# Shaping a minibinder for a Winogradskyella TPM domain

The target is a TPM domain-containing protein from Winogradskyella. Its binding site combines a helical surface with neighbouring strands, and the binder is a 73-residue minibinder with an opening loop and three helices. All structures and outcomes here are computed predictions for the interface, not measurements.

Target sequence: MRLKFFFQLTMVCILFLNCKETKTDIETVPSYIPLNPSQERVVDLANLFSNAESDSLAYKIIGYEKRTTNQIAILTIDSLPPNTTIQHFGTEVGENWGVGTKEKDNGLLITISNHDRKIAISTGIGTEQTISDYECKVIIDSIMIPPFRTNNYYKGVDKALDSIMLLWD

Starting binder: MWESERDKDSEDYFAYLKKMFPGIDPREIEELLELYEKVISEDLSDEEKEEYVKKFFSLLKKLRKKRRKEKKQ

Predicted structure:
Amino acid sequence: MRLKFFFQLTMVCILFLNCKETKTDIETVPSYIPLNPSQERVVDLANLFSNAESDSLAYKIIGYEKRTTNQIAILTIDSLPPNTTIQHFGTEVGENWGVGTKEKDNGLLITISNHDRKIAISTGIGTEQTISDYECKVIIDSIMIPPFRTNNYYKGVDKALDSIMLLWD
Amino acid sequence: MWESERDKDSEDYFAYLKKMFPGIDPREIEELLELYEKVISEDLSDEEKEEYVKKFFSLLKKLRKKRRKEKKQ
Repeated sequence: MRLKFFFQLTMVCILFLNCKETKTDIETVPSYIPLNPSQERVVDLANLFSNAESDSLAYKIIGYEKRTTNQIAILTIDSLPPNTTIQHFGTEVGENWGVGTKEKDNGLLITISNHDRKIAISTGIGTEQTISDYECKVIIDSIMIPPFRTNNYYKGVDKALDSIMLLWD
Repeated sequence: MWESERDKDSEDYFAYLKKMFPGIDPREIEELLELYEKVISEDLSDEEKEEYVKKFFSLLKKLRKKRRKEKKQ
């Protein structure tokens, strides 16, 4: 009799372990792409922003989206996956998250890798209303990087958003 | 060192600008290109670039505004 109870307890433990494994759906998305199931506008995996700073950035992005339909997201990560560039990675993330609409291709993603010290801006394919790659380079090099050198990540991103929203209108 | 991974030279930008601003005076496009060369330069410090960056965005806004007016006609 007591041996049957022991086997029952073992079987129950195995079932609980299997349930835990099914709660992680990383397998449905390439493992190197961060999950964004709630479609958050600011996904700060590198912890570059305080909660108040993240909320401020998201509020600005959502307000712009309501006025224009243009969709902006921000991703921060500690390090890039192997064998990619931040530009290629940012494009893949933007596509997998569905930033922008198919009809307008009006998405923009800012990607920041803290340890690699790399920044990319990824845009939907070319309308004249989309910020060009040349203007993206100026925004990164001349607006974002200067405050980033003194760990002012919020200032750099906040000012970059101002310039993006002004040019994109 | 922080960086973008984009290597965007001035000749490519000039061709792009002519395509995007076909009704704009070429001298204003050339002025924007000169500012672009300053702001992407690796030879200038952030402080040396600051005024060029302001002028670059100011002129770009001006040209985009002119383009909108031309499209409404």

Substitutions are always in the binder, and the residues they contact are the target's.

## 1. Position 16

Problem: Binder Y16, in helix 1, rests against target S132 and Y134. Does Y to H at position 16 strengthen predicted binding?

Solution: No, predicted binding roughly matches the starting design, which stays. Histidine touches the same residues, so a smaller ring apparently suffices.

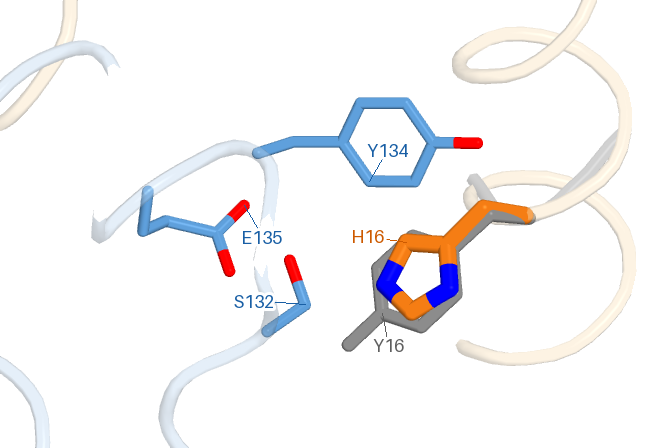
Y to H at position 16 near target S132, Y134 and E135, with the old side chain gray, the new orange and target residues blue. Throughout, dashed lines are the polar contacts of just the one model drawn; the text goes by what most predictions agree on, which may be fewer bonds.

## 2. Position 39

Problem: Binder V39, in helix 2, touches V138 and hydrogen-bonds through its backbone to S142. If we make V to A at position 39, do we lose predicted affinity?

Solution: No, we gain predicted affinity, making this the best design so far. Alanine keeps both contacts, while binder I40 and V53 now reach V138. The smaller side chain probably lets its neighbours close around that valine.

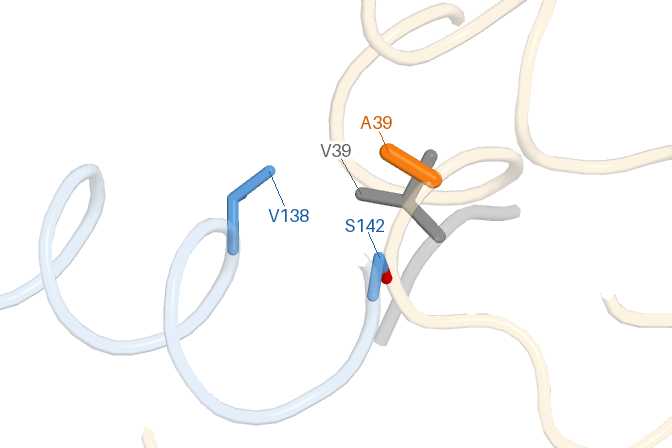
V to A at position 39, with target V138 and S142.

## 3. Position 5

Problem: Binder E5, in the loop, touches T85 and I86 and forms a salt bridge with K118. With E to L at position 5, which direction would modelled binding move?

Solution: Probably nowhere, and the substitution is dropped. Leucine moves to C136, K137 and I140, with backbone hydrogen bonds to K137 and D141. These gains may offset the lost salt bridge and binder E3's lost backbone bond to I119.

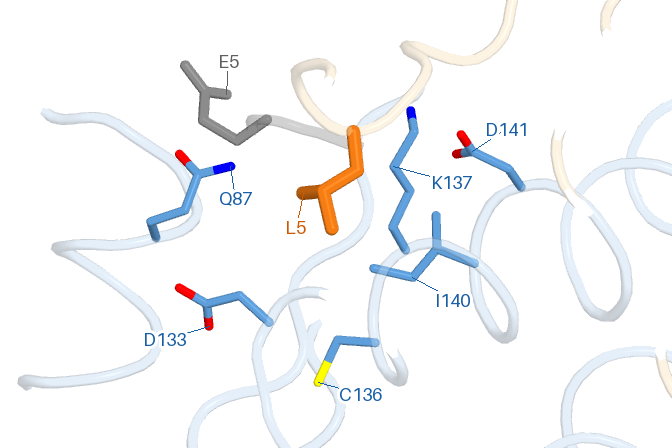
E to L at position 5 near target K137, I140 and D141, with the old binder overlaid on the new pose.

## 4. Positions 5 and 64

Problem: Binder E5 pairs with K118, while R64, in helix 3, pairs with E135 and hydrogen-bonds to T130. With E to A at position 5 and R to F at position 64, does the predicted hold change?

Solution: Not really, so neither is kept. Both salt bridges vanish, but A5 touches Q87 and A120 and bonds backbone to backbone with I119, perhaps compensating. F64 still touches T130.

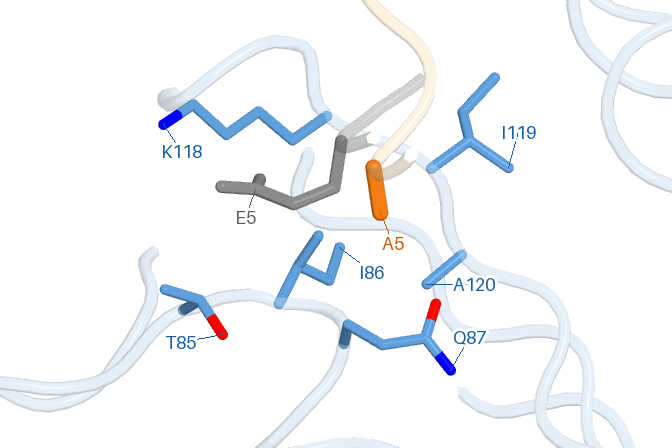
E to A at position 5, with target Q87, K118, I119 and A120.

## 5. Positions 3 and 6

Problem: Binder E3 pairs with K118 and bonds to the backbones of R117 and I119; R6 contacts Q87, D133 and K137. Do E to Q at position 3 and R to P at position 6 leave the target bound more firmly in the model?

Solution: No, about as firmly in the model, and both are dropped. Q3 retains R117 and touches K118, P6 has no lasting partner, and binder E5 gains a backbone bond to K137. The contacts do not explain why the losses cost so little.

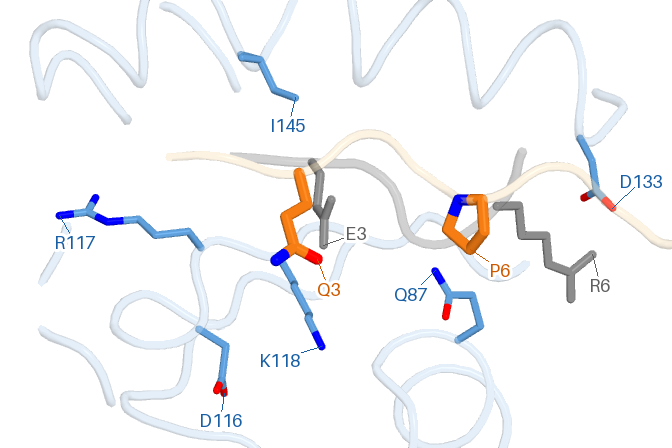
E to Q at position 3 and R to P at position 6, with target R117, K118 and D133.

## 6. Positions 7 and 36

Problem: Binder D7 has no lasting target contact, and Y36, in helix 2, lies against Y134 and V138. Do D to S at position 7 and Y to W at position 36 strengthen predicted binding?

Solution: Yes, stronger binding is predicted, and both carry forward. S7 remains unengaged, while W36 leaves V138 but packs against Y134 and hydrogen-bonds to its backbone. The indole NH plausibly helps, though neither substitution is tested alone.

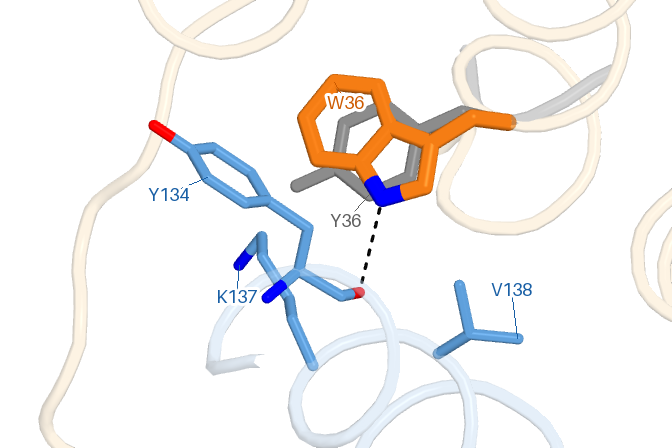
Y to W at position 36, with target Y134, K137 and V138.

## 7. Positions 1 and 64

Problem: Binder M1 grazes R117, and R64 engages T130 and E135. If we make M to D at position 1 and R to K at position 64, do we lose predicted affinity?

Solution: No, predicted affinity holds level, and neither is adopted. D1 also grazes R117. K64 trades arginine's partners for a hydrogen bond to the L167 backbone, and binder L60 reaches L167, suggesting an even exchange.

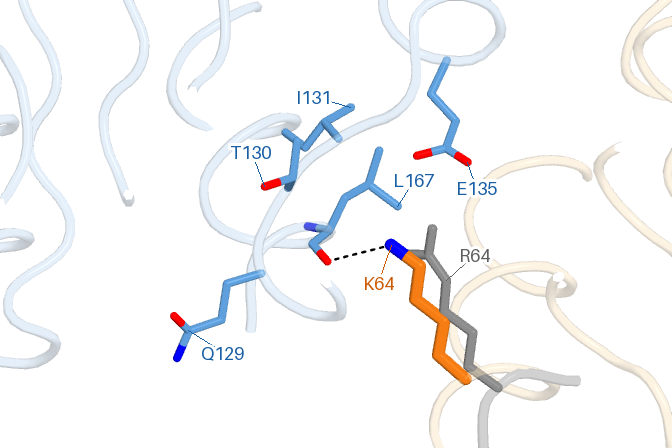
R to K at position 64, with target T130, E135 and L167.

## 8. Positions 4, 8, 12 and 16

Problem: Binder S4 touches I140 and hydrogen-bonds to D141, K8 pairs with D133, and K8, D12 and Y16 all meet Y134. With S to D at position 4, K to V at position 8, D to E at position 12 and Y to F at position 16, where would modelled binding move?

Solution: Upward, most likely, and all four enter the best design so far. V8 packs against Y134 and K137, F16 keeps S132 and Y134, and E12 only brushes Y134. D4 keeps I140 but sits near the like-charged D141. More nonpolar packing around Y134 may outweigh that repulsion, but no substitution can be credited individually.

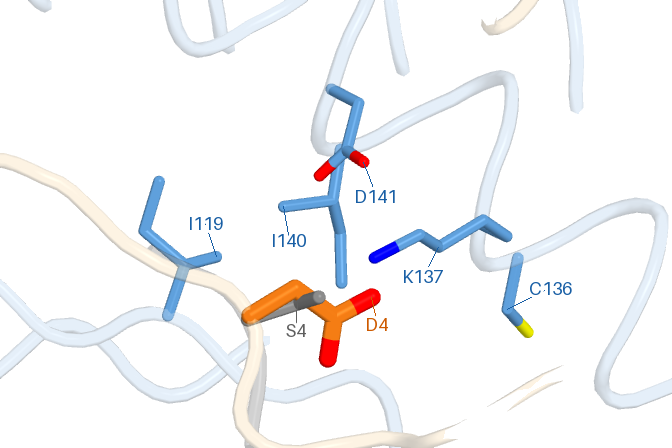
S to D at position 4, with target K137, I140 and D141.

## 9. Positions 1, 4, 5 and 36

Problem: Binder M1 grazes R117, D4 touches I140, E5 engages I86 and K118, and W36 bonds to Y134. With M to D at position 1, D to P at position 4, E to P at position 5 and W to F at position 36, does the predicted hold change?

Solution: Yes, the mutant is predicted to lose hold and is discarded. D1 and P4 make only glancing contact, P5 moves to K137, I140 and D141, and binder E3 loses its I119 bond. F36 touches Y134 and V138 but cannot donate tryptophan's hydrogen bond. That loss, a stiffened loop or both could be responsible.

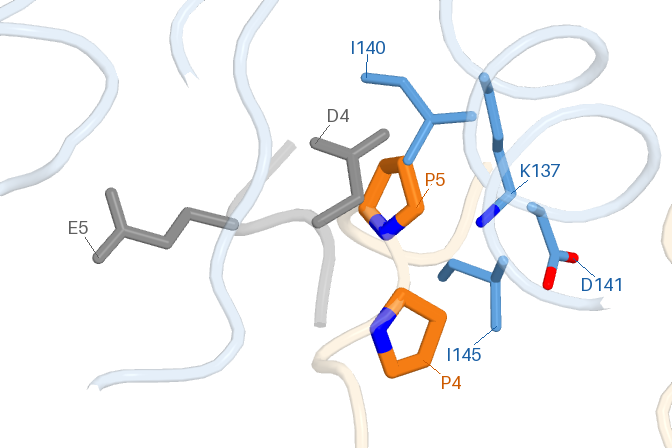
D to P at position 4 and E to P at position 5 near target K137, I140 and D141, with the old binder overlaid on the new pose.

## 10. Positions 6 and 7

Problem: Binder R6 now hydrogen-bonds to Q87 and I121 and pairs with D133, while S7 has no lasting partner. Do R to P at position 6 and S to P at position 7 make predicted binding firmer?

Solution: No, predicted binding is less firm, and both are dropped. P6 merely touches Q87, P7 is unengaged, and binder E5 loses its I86 bond, although D4 gains a salt bridge with K137. Mutant 5 tolerates proline at position 6, so the cost may reflect arginine's richer network here, or the adjacent prolines.

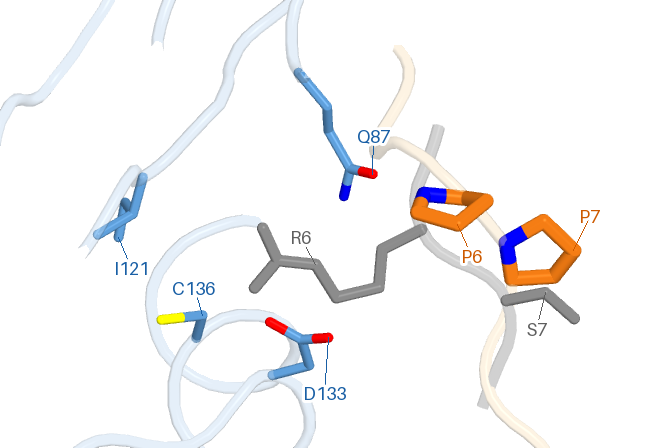
R to P at position 6 and S to P at position 7, with target Q87, I121 and D133.

## 11. Positions 5 and 49

Problem: Binder E5 engages I86 and K118, and K49, in helix 3, skims S142. Do E to L at position 5 and K to M at position 49 strengthen predicted binding?

Solution: No, predicted binding weakens greatly, and neither is kept. The binder shifts: M49 packs against S142 and P146, L5 has no lasting partner, and binder W2 and E3 lose contacts. Since mutant 3 tolerates this leucine, the methionine or the changed background may contribute.

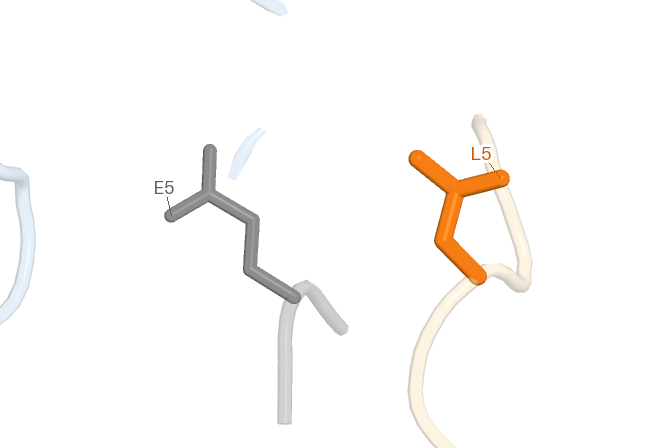
E to L at position 5, with the old binder overlaid on the new pose and no target residue near enough to draw.

## 12. Position 40

Problem: Binder I40, in helix 2, lies against K137 and V138. If we make I to L at position 40, do we lose predicted affinity?

Solution: No, predicted affinity is maintained, and isoleucine stays. Leucine keeps both partners and adds D141, an acid that probably offers a hydrocarbon side chain little.

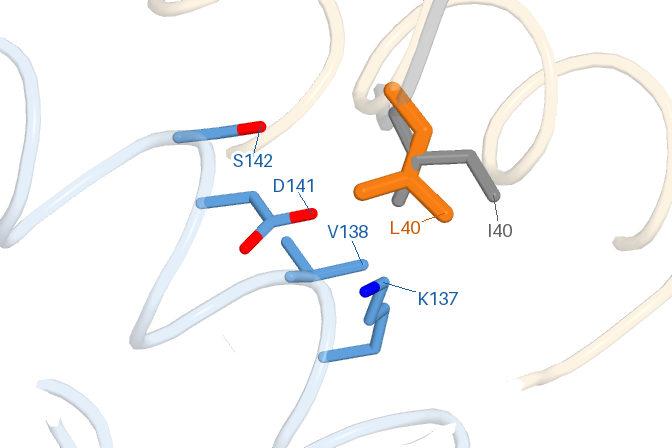
I to L at position 40, with target K137, V138 and D141.

## 13. Positions 4, 16, 40 and 56

Problem: Binder D4 touches I140, F16 touches S132 and Y134, I40 touches K137 and V138, and F56 touches E135 and V138. With D to Y at position 4, F to L at position 16, I to W at position 40 and F to Y at position 56, where would modelled binding move?

Solution: It probably stays flat, so none is adopted. Y4 hydrogen-bonds to D133 and Y56 to E135, but L16 loses S132, W40 loses V138, and the loop loses packing against K118. The gains and losses may cancel.

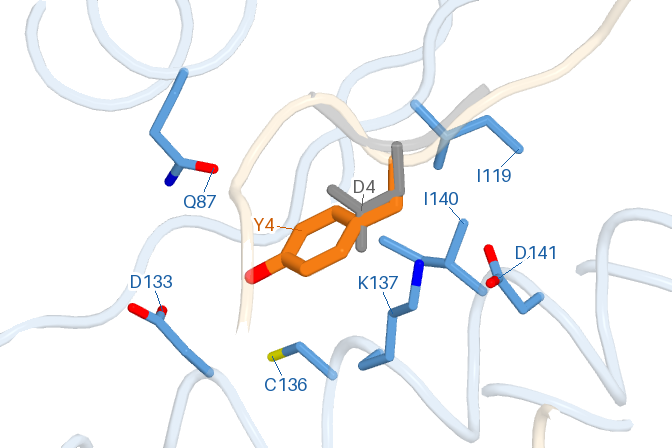
D to Y at position 4, with target D133, C136, K137 and I140.

## 14. Positions 5, 6, 13 and 57

Problem: Binder E5 pairs with K118, R6 pairs with D133, Y13 contacts Y134 and E135, and F57 sits against V138, I143, S163 and L167. With E to N at position 5, R to N at position 6, Y to W at position 13 and F to I at position 57, does the predicted hold change?

Solution: Yes, the predicted hold is far weaker, and the mutant is discarded. The model cannot place the binder reliably, so its new contacts are unknown. Disturbing the loop and two helices together may remove too much support.

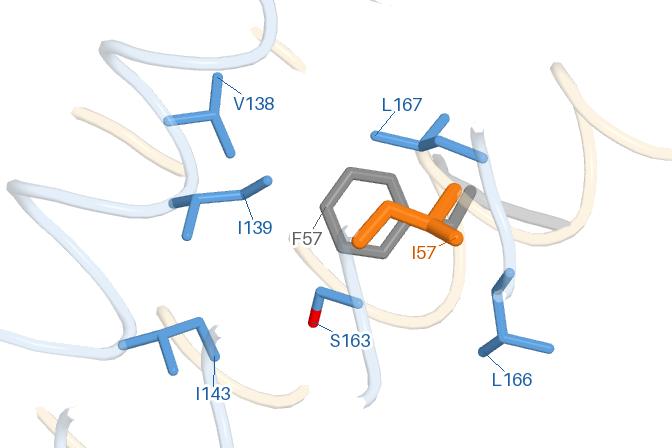
F to I at position 57, with target V138, I143, S163 and L167.

## 15. Positions 1 and 7

Problem: Binder M1 grazes R117, and S7 has no lasting partner. Do M to D at position 1 and S to P at position 7 make predicted binding firmer?

Solution: No, predicted binding is about as firm, and neither is kept. P7 stays unengaged, while D1 forms a salt bridge with R149, perhaps too exposed at the chain's end to matter.

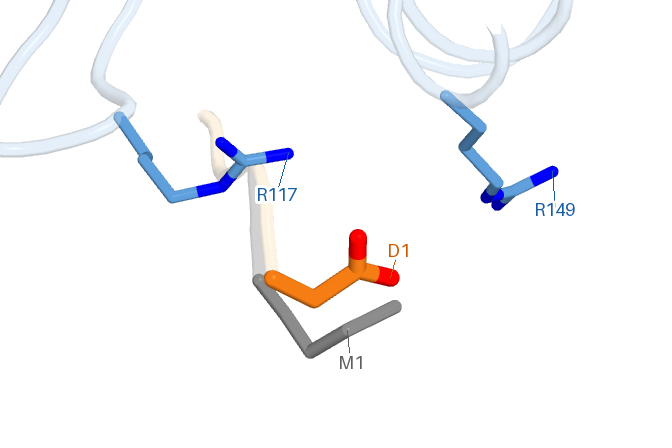
M to D at position 1, with target R117 and R149.

## What the target wants

The overall best is mutant 8, which includes the substitutions of mutants 2 and 6. It is predicted to bind far better than the start, with a confidently modelled interface.

Final binder: MWEDERSVDSEEYFAFLKKMFPGIDPREIEELLELWEKAISEDLSDEEKEEYVKKFFSLLKKLRKKRRKEKKQ

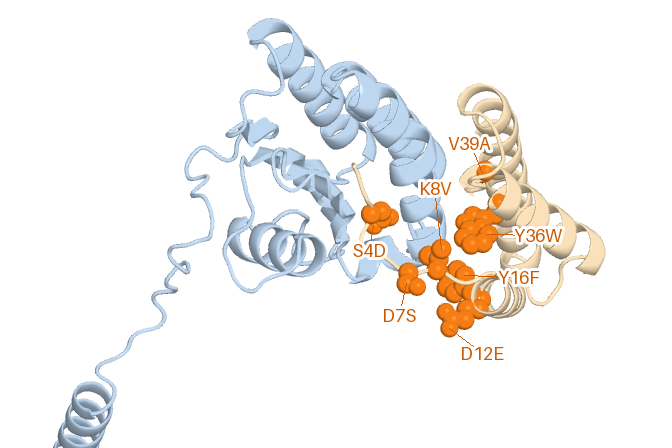
The final complex, with the target pale blue, the binder pale orange and side chains differing from the start as orange spheres.

The predictions favor nonpolar packing around target Y134 and V138. Around Y134, the best design places binder V8, rings at positions 13 and 16, and a hydrogen-bonding tryptophan at 36. Around V138, a small residue at 39 is favored, alongside isoleucine or leucine at 40 and hydrophobic V53, F56 and F57.

In the loop, binder W2 fills a largely hydrophobic patch including target I112, I119 and F148, though it is never varied. Binder E3 supplies backbone bonds, while E5 and R6 complement target K118 and D133. Binder positions 1 and 64 appear tolerant.

The predictions argue against adjacent prolines within positions 4 to 7 and against replacing several anchoring residues together. They also suggest rechecking a tolerated substitution whenever its surroundings change.